Supplementary Note: Side-chain substitutions in a helical minibinder directed at a bacterial gluconokinase

The most distinctive residue of the site is a phenylalanine, carried on a loop between two helical stretches of the target. Around it lie basic and polar loop residues; farther along, the surface offers greasy side chains, small polar groups and an isolated acidic residue. The target is a gluconokinase from Bacteroidota, an enzyme that phosphorylates gluconate, and the chain shown may be only one domain of it. The binder is an 85-residue helical minibinder. Structures and rankings alike come from computation; nothing here has been tested at the bench, and every effect described is a model's prediction.

Target sequence: MIHPTIYIVMGVSASGKTTIAKKLSEQLKIKYIEADDYHSDANKEKMSNGIPLNDEDRLPWLEALHQVALEHIQDKTSAVMTCSALKEKYRKILTESIEENVQFIFLKGSYELIYDRIAYRKNHFMVASLLKSQFDTLEEPNNAIVVDVSGSIEENMNELMQQLT
Starting binder sequence: PPEFLSEDERERRIAIEEAKEFIREFLEQIDDPSDEIRKLMREVSELIKELMRAPANSPEAKELWDELDDLMGELNRALVDQMDQ

Here is the predicted structure of the unmutated complex.
């Protein structure tokens, strides 16, 4: 009997969330959910104008993602979504009442490792402090599958698939 | 993008697209940024919009890029200052 699972691929910018999530969706033949599609028009407008979101802005977005997860579980279908989900309070909203059906996948790398990924270009310093700010925000999850992203995408996928089986 | 771009323009355009993704995720996730950071982020966003509208390989694009680079330096300093608080 199939137990529906919502996989949430999380991590900082440039950790590989979208690539891993799409490959996992293809490997498991389950739906990929793009979290950005669930932002309100107001949130999209704020971000396009350089205006940071606050928790009041984020809450409806996180609740919409949670509702999508609920619908999949009710339909007995699994799915993969991406979400930075850097703080425990955001993760709790995403999993409310469905904790046993959600599997976080944390793409873990050191600041230096991920910085080196973007350092190839002469203008990479432009985003370095933005990356550092995300590491300062990050509260590492306790009950996630942890994938060390030091390898290639293929190596990271192999490690992930071994942990899922 | 246009088929004919200088090497410098191509590199700048790639850097901007990467920065836009980082900026979007930053705006989505940042907790309680200072007023200075809020102001700088709005200025960065507006400057990126101007740069994307400028003609490729133009002196205008070069000038806007230089302004963006300076502005990102100010943002970097403001972020470091906030983290030290």
């Amino acid at each position: 009997m199939i137990h529906p699972t919502i996989y949430i691929v999380m991590g900082v910018s440039a950790s590989g969330k979208t690539t891993i999530a799409k490959k996992l969706s293809e490997q498991l033949k389950i739906k990929y959910i793009e979290a950005d599609d669930y932002h309100s028009d107001a949130n999209k407008e704020k971000m396009s104008n350089g205006i940071p979101l606050n928790d009041e802005d984020r809450l409806p977005w996180l609740e919409a993602l949670h509702q999508v997860a609920l619908e999949h579980i009710q339909d007995k279908t699994s799915a993969v979504m991406t979400c930075s989900a850097l703080k425990e309070k955001y993760r709790k909203i995403l999993t409310e009442s469905i904790e046993e059906n959600v599997q976080f996948i944390f793409l873990k790398g050191s600041y230096e490792l991920i910085y080196d990924r973007i350092a190839y270009r002469k203008n990479h310093f432009m985003v370095a402090s933005l990356l550092k700010s995300q590491f300062d925000t990050l509260e590492e999850p306790n009950n996630a599958i942890v994938v060390d992203v030091s390898g290639s995408i293929e190596e990271n996928m192999n490690e992930l698939m071994q942990q899922l089986t | 993008p246009p088929e004919f771009l200088s090497e410098d323009e191509r590199e700048r355009r790639i850097a901007i697209e990467e920065a836009k993704e980082f900026i979007r995720e930053f705006l989505e996730q940042i907790d309680d940024p200072s007023d200075e950071i809020r102001k700088l982020m709005r200025e960065v966003s507006e400057l990126i919009k101007e740069l994307m509208r400028a003609p490729a390989n133009s002196p205008e694009a070069k000038e806007l890029w230089d302004e963006l680079d300076d502005l990102m330096g100010e943002l970097n300093r403001a972020l470091v200052d906030q983290m030290d608080q």

The phenylalanine is target F125, flanked by R121, K122, N123, H124, M126 and V127. In the starting model, binder helix 1 runs from target R121 past the greasy patch of V127, L130 and L131 to M47 and the loop G50–P52. Binder helix 3 covers target F125, M126 and S129, while helix 2 reaches target S48, N49 and I51. This starting design is the first template. Each mutant is compared with the current template, which changes only when a mutant ranks better.

The first mutant carries F26R/E28K/I30K. In the template, binder F26 packs against target L130 and S133. Binder E28 hydrogen-bonds to target H39 and packs on H39 and W61, though it sits near the like-charged D36. Binder I30 packs on target P52, and the backbones of both E28 and I30 hydrogen-bond to target R58. The mutant ranks far worse, and the template stands. The model finds no reliable placement for it, so no new contacts can be read. A plausible reason is that two of the three new positive charges replace greasy side chains, but the substitutions cannot be separated.

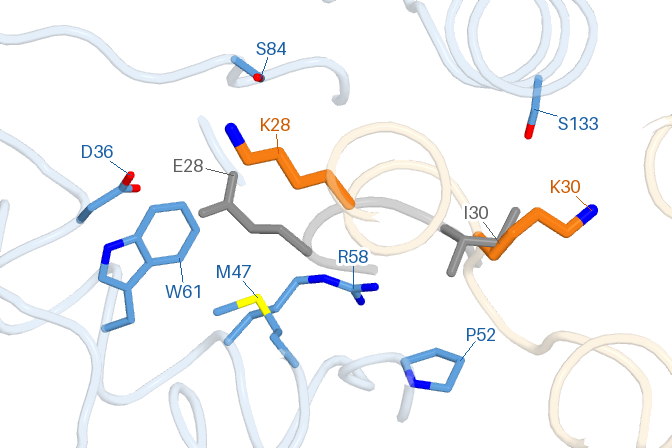
Close-up of E28K and I30K, laid onto the earlier design's pose, with the old side chains in gray, the new ones in orange and target residues including D36, P52, R58 and W61 in blue. The close-ups each come from a single predicted structure, whose polar contacts are dashed; the description keeps to bonds found in a majority of the models.

The next mutant, I30Y/K49Y, revisits binder I30 and adds K49 on helix 2, whose side chain hydrogen-bonds to target N49 and to the backbone of target S48. This mutant ranks worse and is set aside. Y30 shifts its packing from target P52 to S133 and gives up the backbone hydrogen bond to R58; Y49 has no lasting contact with the target. New polar contacts from binder E25 to target S84 and from D31 to R58 do not rescue the ranking. Losing the charged lysine beside polar S48 and N49 may contribute.

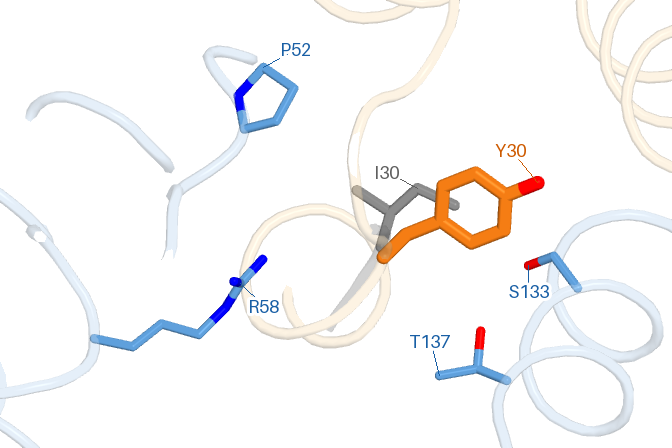
Close-up of I30Y near target P52, R58, S133 and T137.

On helix 3, the N76D/L79I mutant alters two neighbors of target S129: binder N76 hydrogen-bonds to it and packs on it, and L79 packs on it. The pair is predicted to be helpful; the mutant ranks better and becomes the template. D76 hydrogen-bonds to both the side chain and the backbone of target S129 and also packs on M126, while I79 reaches L130 as well as S129. Binder E11 gains contacts with target N123, whereas E25 lets go of S13. An acidic group beside the polar serine and an aliphatic one beside leucine are chemically reasonable matches, though the two substitutions are not tested apart.

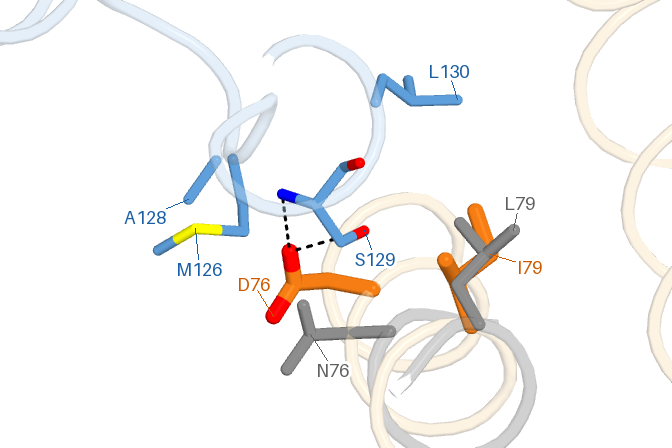
Close-up of N76D and L79I with target M126, A128, S129 and L130.

The I16V/E18L/E28Q mutant returns to helix 1. Binder I16 only grazes target F125; E18 packs on target I118 and forms a salt bridge with R121; E28 keeps its contacts with H39, W61 and R58 and also packs on M47. Taken together, the substitutions are predicted to be harmless: the mutant ranks level with the template, which is retained. V16 now packs on target F125, L18 keeps I118 but loses the salt bridge, and Q28 keeps its hydrogen bond to H39 without a charge facing D36. Binder E11 exchanges its N123 contacts for a salt bridge with R121, which may offset the one lost at position 18.

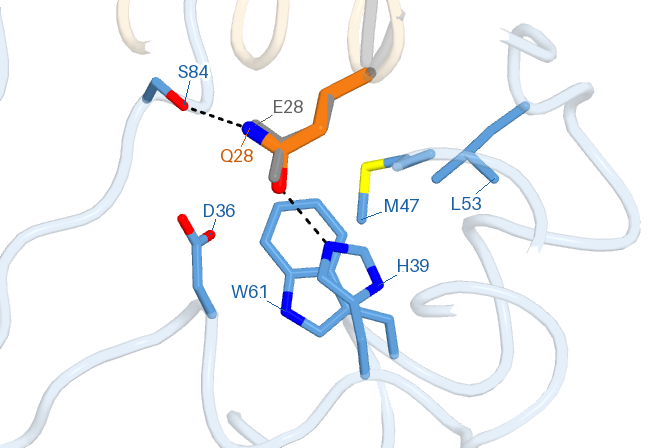
Close-up of E28Q with target D36, H39, M47, L53, W61 and S84.

Two charge-preserving substitutions make up D8E/K49R. Binder D8 forms a salt bridge with target K122 and a hydrogen bond with N123; K49 hydrogen-bonds to the backbone of target S48. Again the ranking is essentially unchanged, and the template is kept. E8 loses the salt bridge and stays only loosely near N123, while R49 preserves the hydrogen bond to S48. Keeping the sign of the charge at both positions probably helps the mutant hold level.

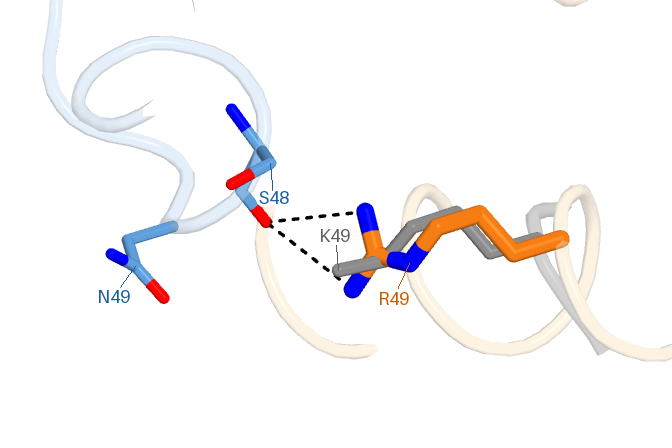
Close-up of K49R with target S48 and N49.

In R12Y/L68R/M72V, all three binder residues lie around the phenylalanine loop: R12 packs on target N123, and L68 and M72 pack on F125. The mutant ranks worse and is not carried forward. Y12 has only slight contact with N123. R68 still packs on F125 and adds a hydrogen bond to the backbone of H124, but V72 moves from F125 to V127. Elsewhere, D8 loses its salt bridge with K122 and E11 its hydrogen bonds with N123. Thinner cover over the aromatic ring from a smaller residue 72 may matter, though no substitution is isolated.

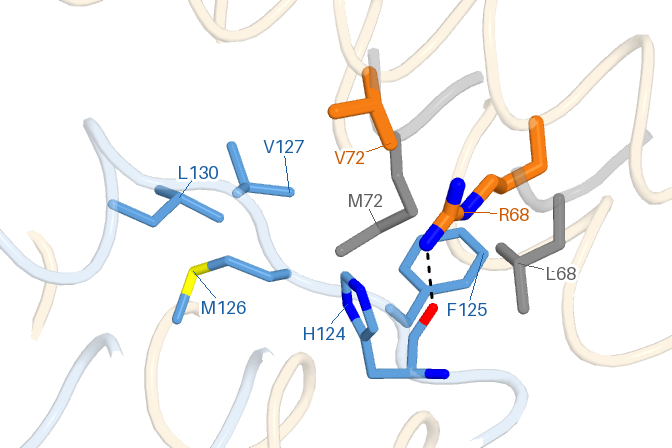
Close-up of M72V and L68R with target H124, F125, M126, V127 and L130.

At the other end of helix 1, L27F/P33L changes a well-buried contact and a marginal one. Binder L27 packs on target M47, G50, I51 and P52, and its backbone hydrogen-bonds with that of L53; P33 merely brushes P52. The predicted result is strongly harmful, leaving the template in place. With no dependable pose, the new contacts are unknown. The bulk of phenylalanine at position 27 is a plausible cause, but a contribution from L33 cannot be excluded.

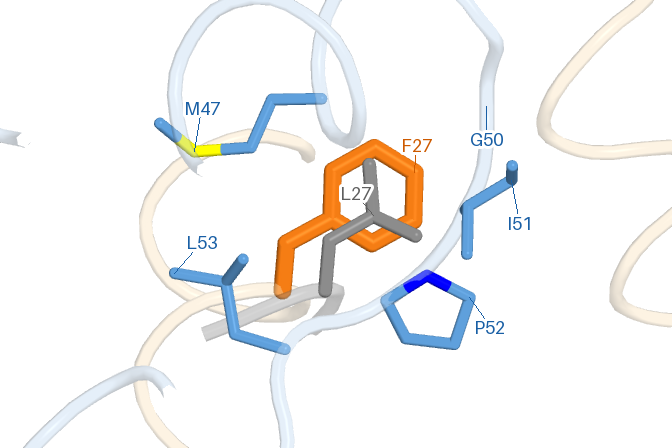
Close-up of L27F with target M47, G50, I51, P52 and L53.

The R24G/L27I/P33Q mutant tests a different residue at both of those positions and removes binder R24, which packs on target D36 and forms a salt bridge with it. This mutant ranks better and is the new template. G24 makes no lasting contact. I27 keeps M47, G50 and the backbone pairing with L53 but releases I51 and P52, and Q33 remains marginal. Binder I30 moves from P52 to T137, while R38 now packs on P52. These contacts do not explain the gain, since a salt bridge is lost; they show only that it is dispensable in this combination.

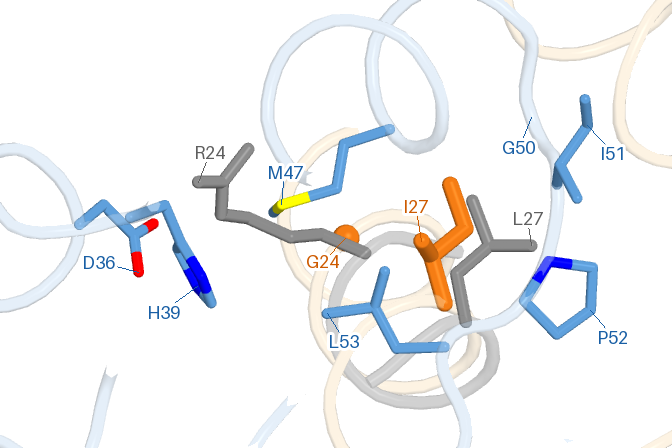
Close-up of L27I and R24G with target D36, H39, M47, G50, I51, P52 and L53.

The G24H/Q29T/M41L mutant puts a side chain back at position 24. The template's G24 touches nothing, Q29 packs on target S84 and L86, and M41 packs on G50. The mutant ranks far worse and is dropped. Yet H24 hydrogen-bonds to target D36 and packs on D36 and M47, T29 keeps L86 and hydrogen-bonds to Q134, and L41 adds P52. The local contacts therefore do not account for the drop. Farther away, binder E11 loses its packing on R121 and its hydrogen bonds to the backbones of K122 and N123.

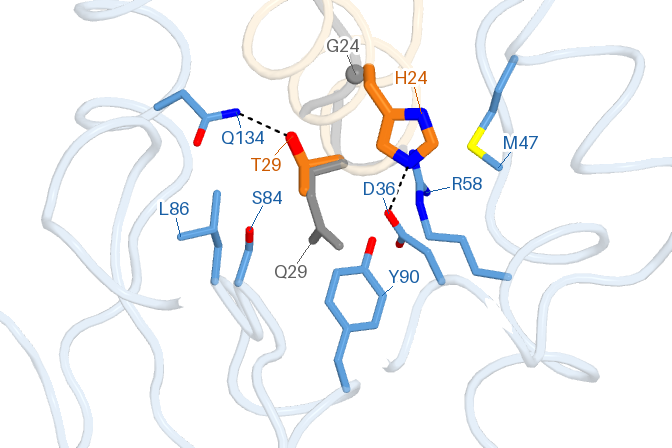
Close-up of Q29T and G24H with target D36, M47, R58, S84, L86, Y90 and Q134.

I27V/M72Y/V80Y combines a slight trim on helix 1 with two tyrosines on helix 3. Binder I27 contacts target M47, G50 and the L53 backbone, M72 packs on F125, and V80 only skims S129. Here too the mutant ranks far worse, and the template stays. V27 retains those contacts and adds I51 and P52; Y72 leaves F125 for a slight touch on M126; Y80 is no closer than before. E25 gains a salt bridge with target K17, but E11 again loses R121 and the backbones of K122 and N123. No single contact explains the size of the loss.

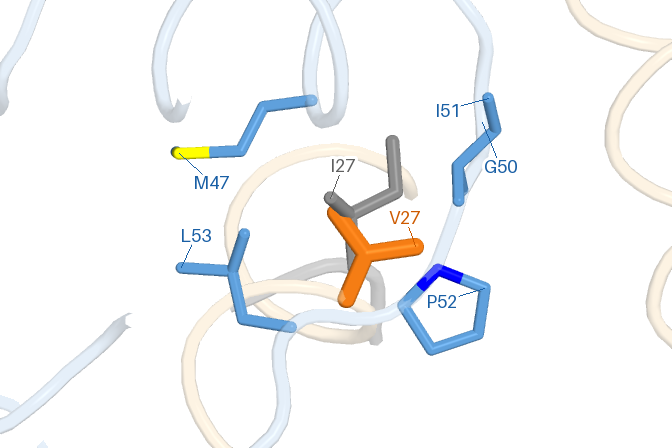
Close-up of I27V, from the mutant with M72Y and V80Y, showing target M47, G50, I51, P52 and L53.

Leaving V80 untouched gives I27V/M72Y, with the same starting contacts at positions 27 and 72. This mutant also ranks far worse, so V80Y is not needed for the fall. V27 again packs on target M47, G50, I51 and P52, and this time Y72 packs on F125, M126 and V127. Contact is broader at both positions, so the contacts there fail to explain the outcome; the same E11 losses recur.

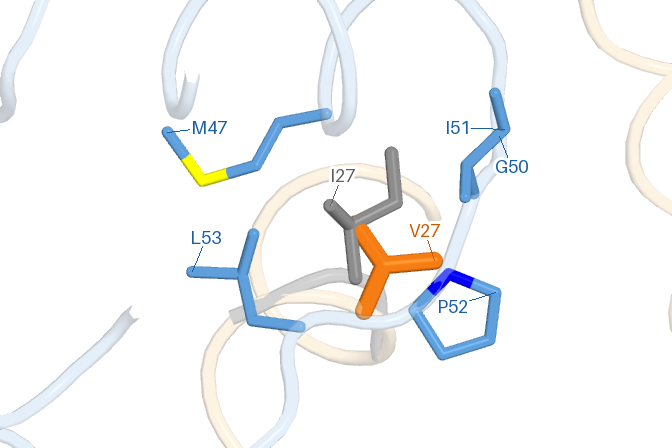
Close-up of I27V, from the mutant with M72Y alone, showing target M47, G50, I51, P52 and L53.

I27V/D69Y/M72Y adds a change at binder D69, which packs on target F125. The prediction is once more strongly harmful, and the template is unchanged. Y69 hardly meets F125, whereas V27 and Y72 make the same broad contacts as in the preceding mutant. E11 loses the same partners. Because the pair without D69Y also ranks far worse, this mutant says little about Y69 itself.

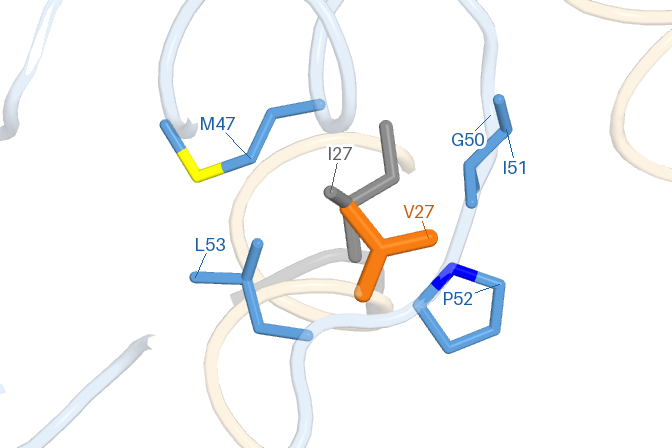
Close-up of I27V, from the mutant with D69Y and M72Y, showing target M47, G50, I51, P52 and L53.

The D8S/I16K/K49Y mutant removes the acid that pairs with target K122 and contacts N123, places a charge at I16 near F125, and replaces K49, which holds the S48 backbone. It ranks far worse, and the template remains. No trustworthy pose emerges. Losing the negative charge opposite K122 is one plausible contributor, since the charge-preserving D8E is tolerated in its own pairing.

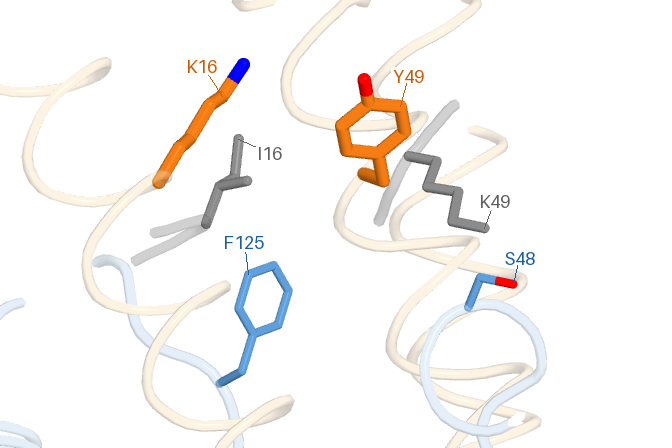
Close-up of K49Y and I16K, laid onto the earlier design's pose, with target S48 and F125.

I27V/Q29T joins two substitutions already seen in other company. Binder I27 packs on target M47 and G50; Q29 packs on S84 and L86. The mutant ranks far worse and is not adopted. V27 again spreads to I51 and P52, while T29 trades S84 for a hydrogen bond to Q134. Neither M72Y nor G24H is present, so neither is required for such a drop. E11 loses its usual contacts, but the cause remains unresolved.

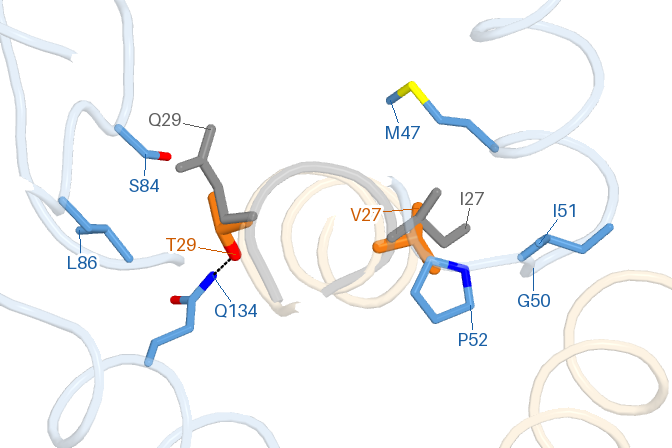
Close-up of I27V and Q29T with target M47, G50, I51, P52, S84, L86 and Q134.

E11K/E18R/D76M alters three acidic positions. Binder E11 packs on target R121 and N123 and hydrogen-bonds to N123 and the K122 backbone; E18 packs on I118 and pairs with R121; D76 hydrogen-bonds to S129 and packs on M126. The mutant ranks far worse, and the template is retained. Its pose is unreliable. Placing positive charges near target R121 and K122 probably causes repulsion, while methionine cannot replace the carboxylate's hydrogen bonds to S129.

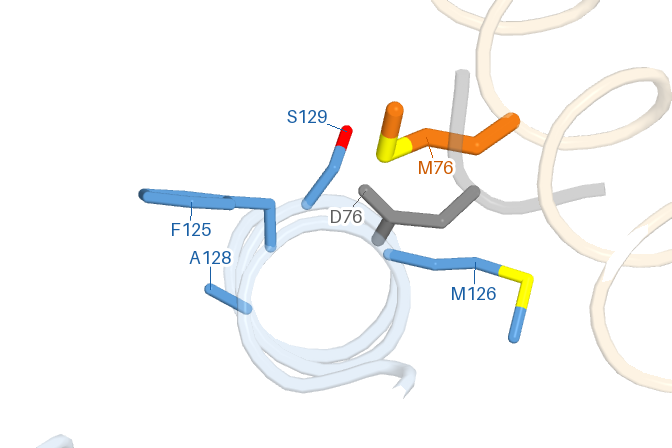
Close-up of D76M with target F125, M126, A128 and S129.

The best-ranked design is therefore the R24G/L27I/P33Q mutant, which also carries N76D/L79I.

Final binder sequence: PPEFLSEDERERRIAIEEAKEFIGEFIEQIDDQSDEIRKLMREVSELIKELMRAPANSPEAKELWDELDDLMGELDRAIVDQMDQ

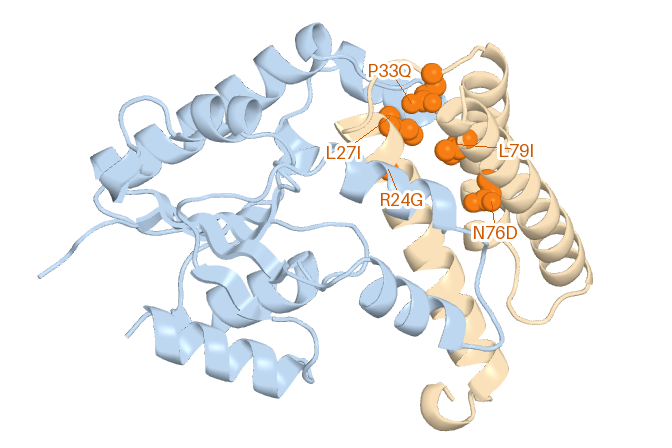
The whole final complex, with the target in pale blue, the binder in pale orange and the side chains that differ from the start shown as orange spheres.

Overall, the predictions favor a binder that matches three regions of this target. Around F125, they favor greasy cover from W65, L68 and M72, with acidic D8, E11 and E18 facing R121 and K122. E18L is tolerated in one combination, so that salt bridge is not strictly required, but reversing charge here is best avoided. Along the middle, F22 and F26 fill the patch around L130, while D76 and I79 suit S129 and its neighbor.

At the far end, position 27 favors isoleucine: phenylalanine appears in a mutant without a reliable pose, and valine appears only in mutants that rank far worse, always with other changes. Q29 is best kept, with the same caution about T29. Position 28 accepts glutamate or glutamine, position 49 lysine or arginine rather than tyrosine, and position 30 favors isoleucine over lysine or tyrosine. Position 24 needs no side chain. More contacts alone are a poor guide, because several mutants gain them locally and still rank far worse.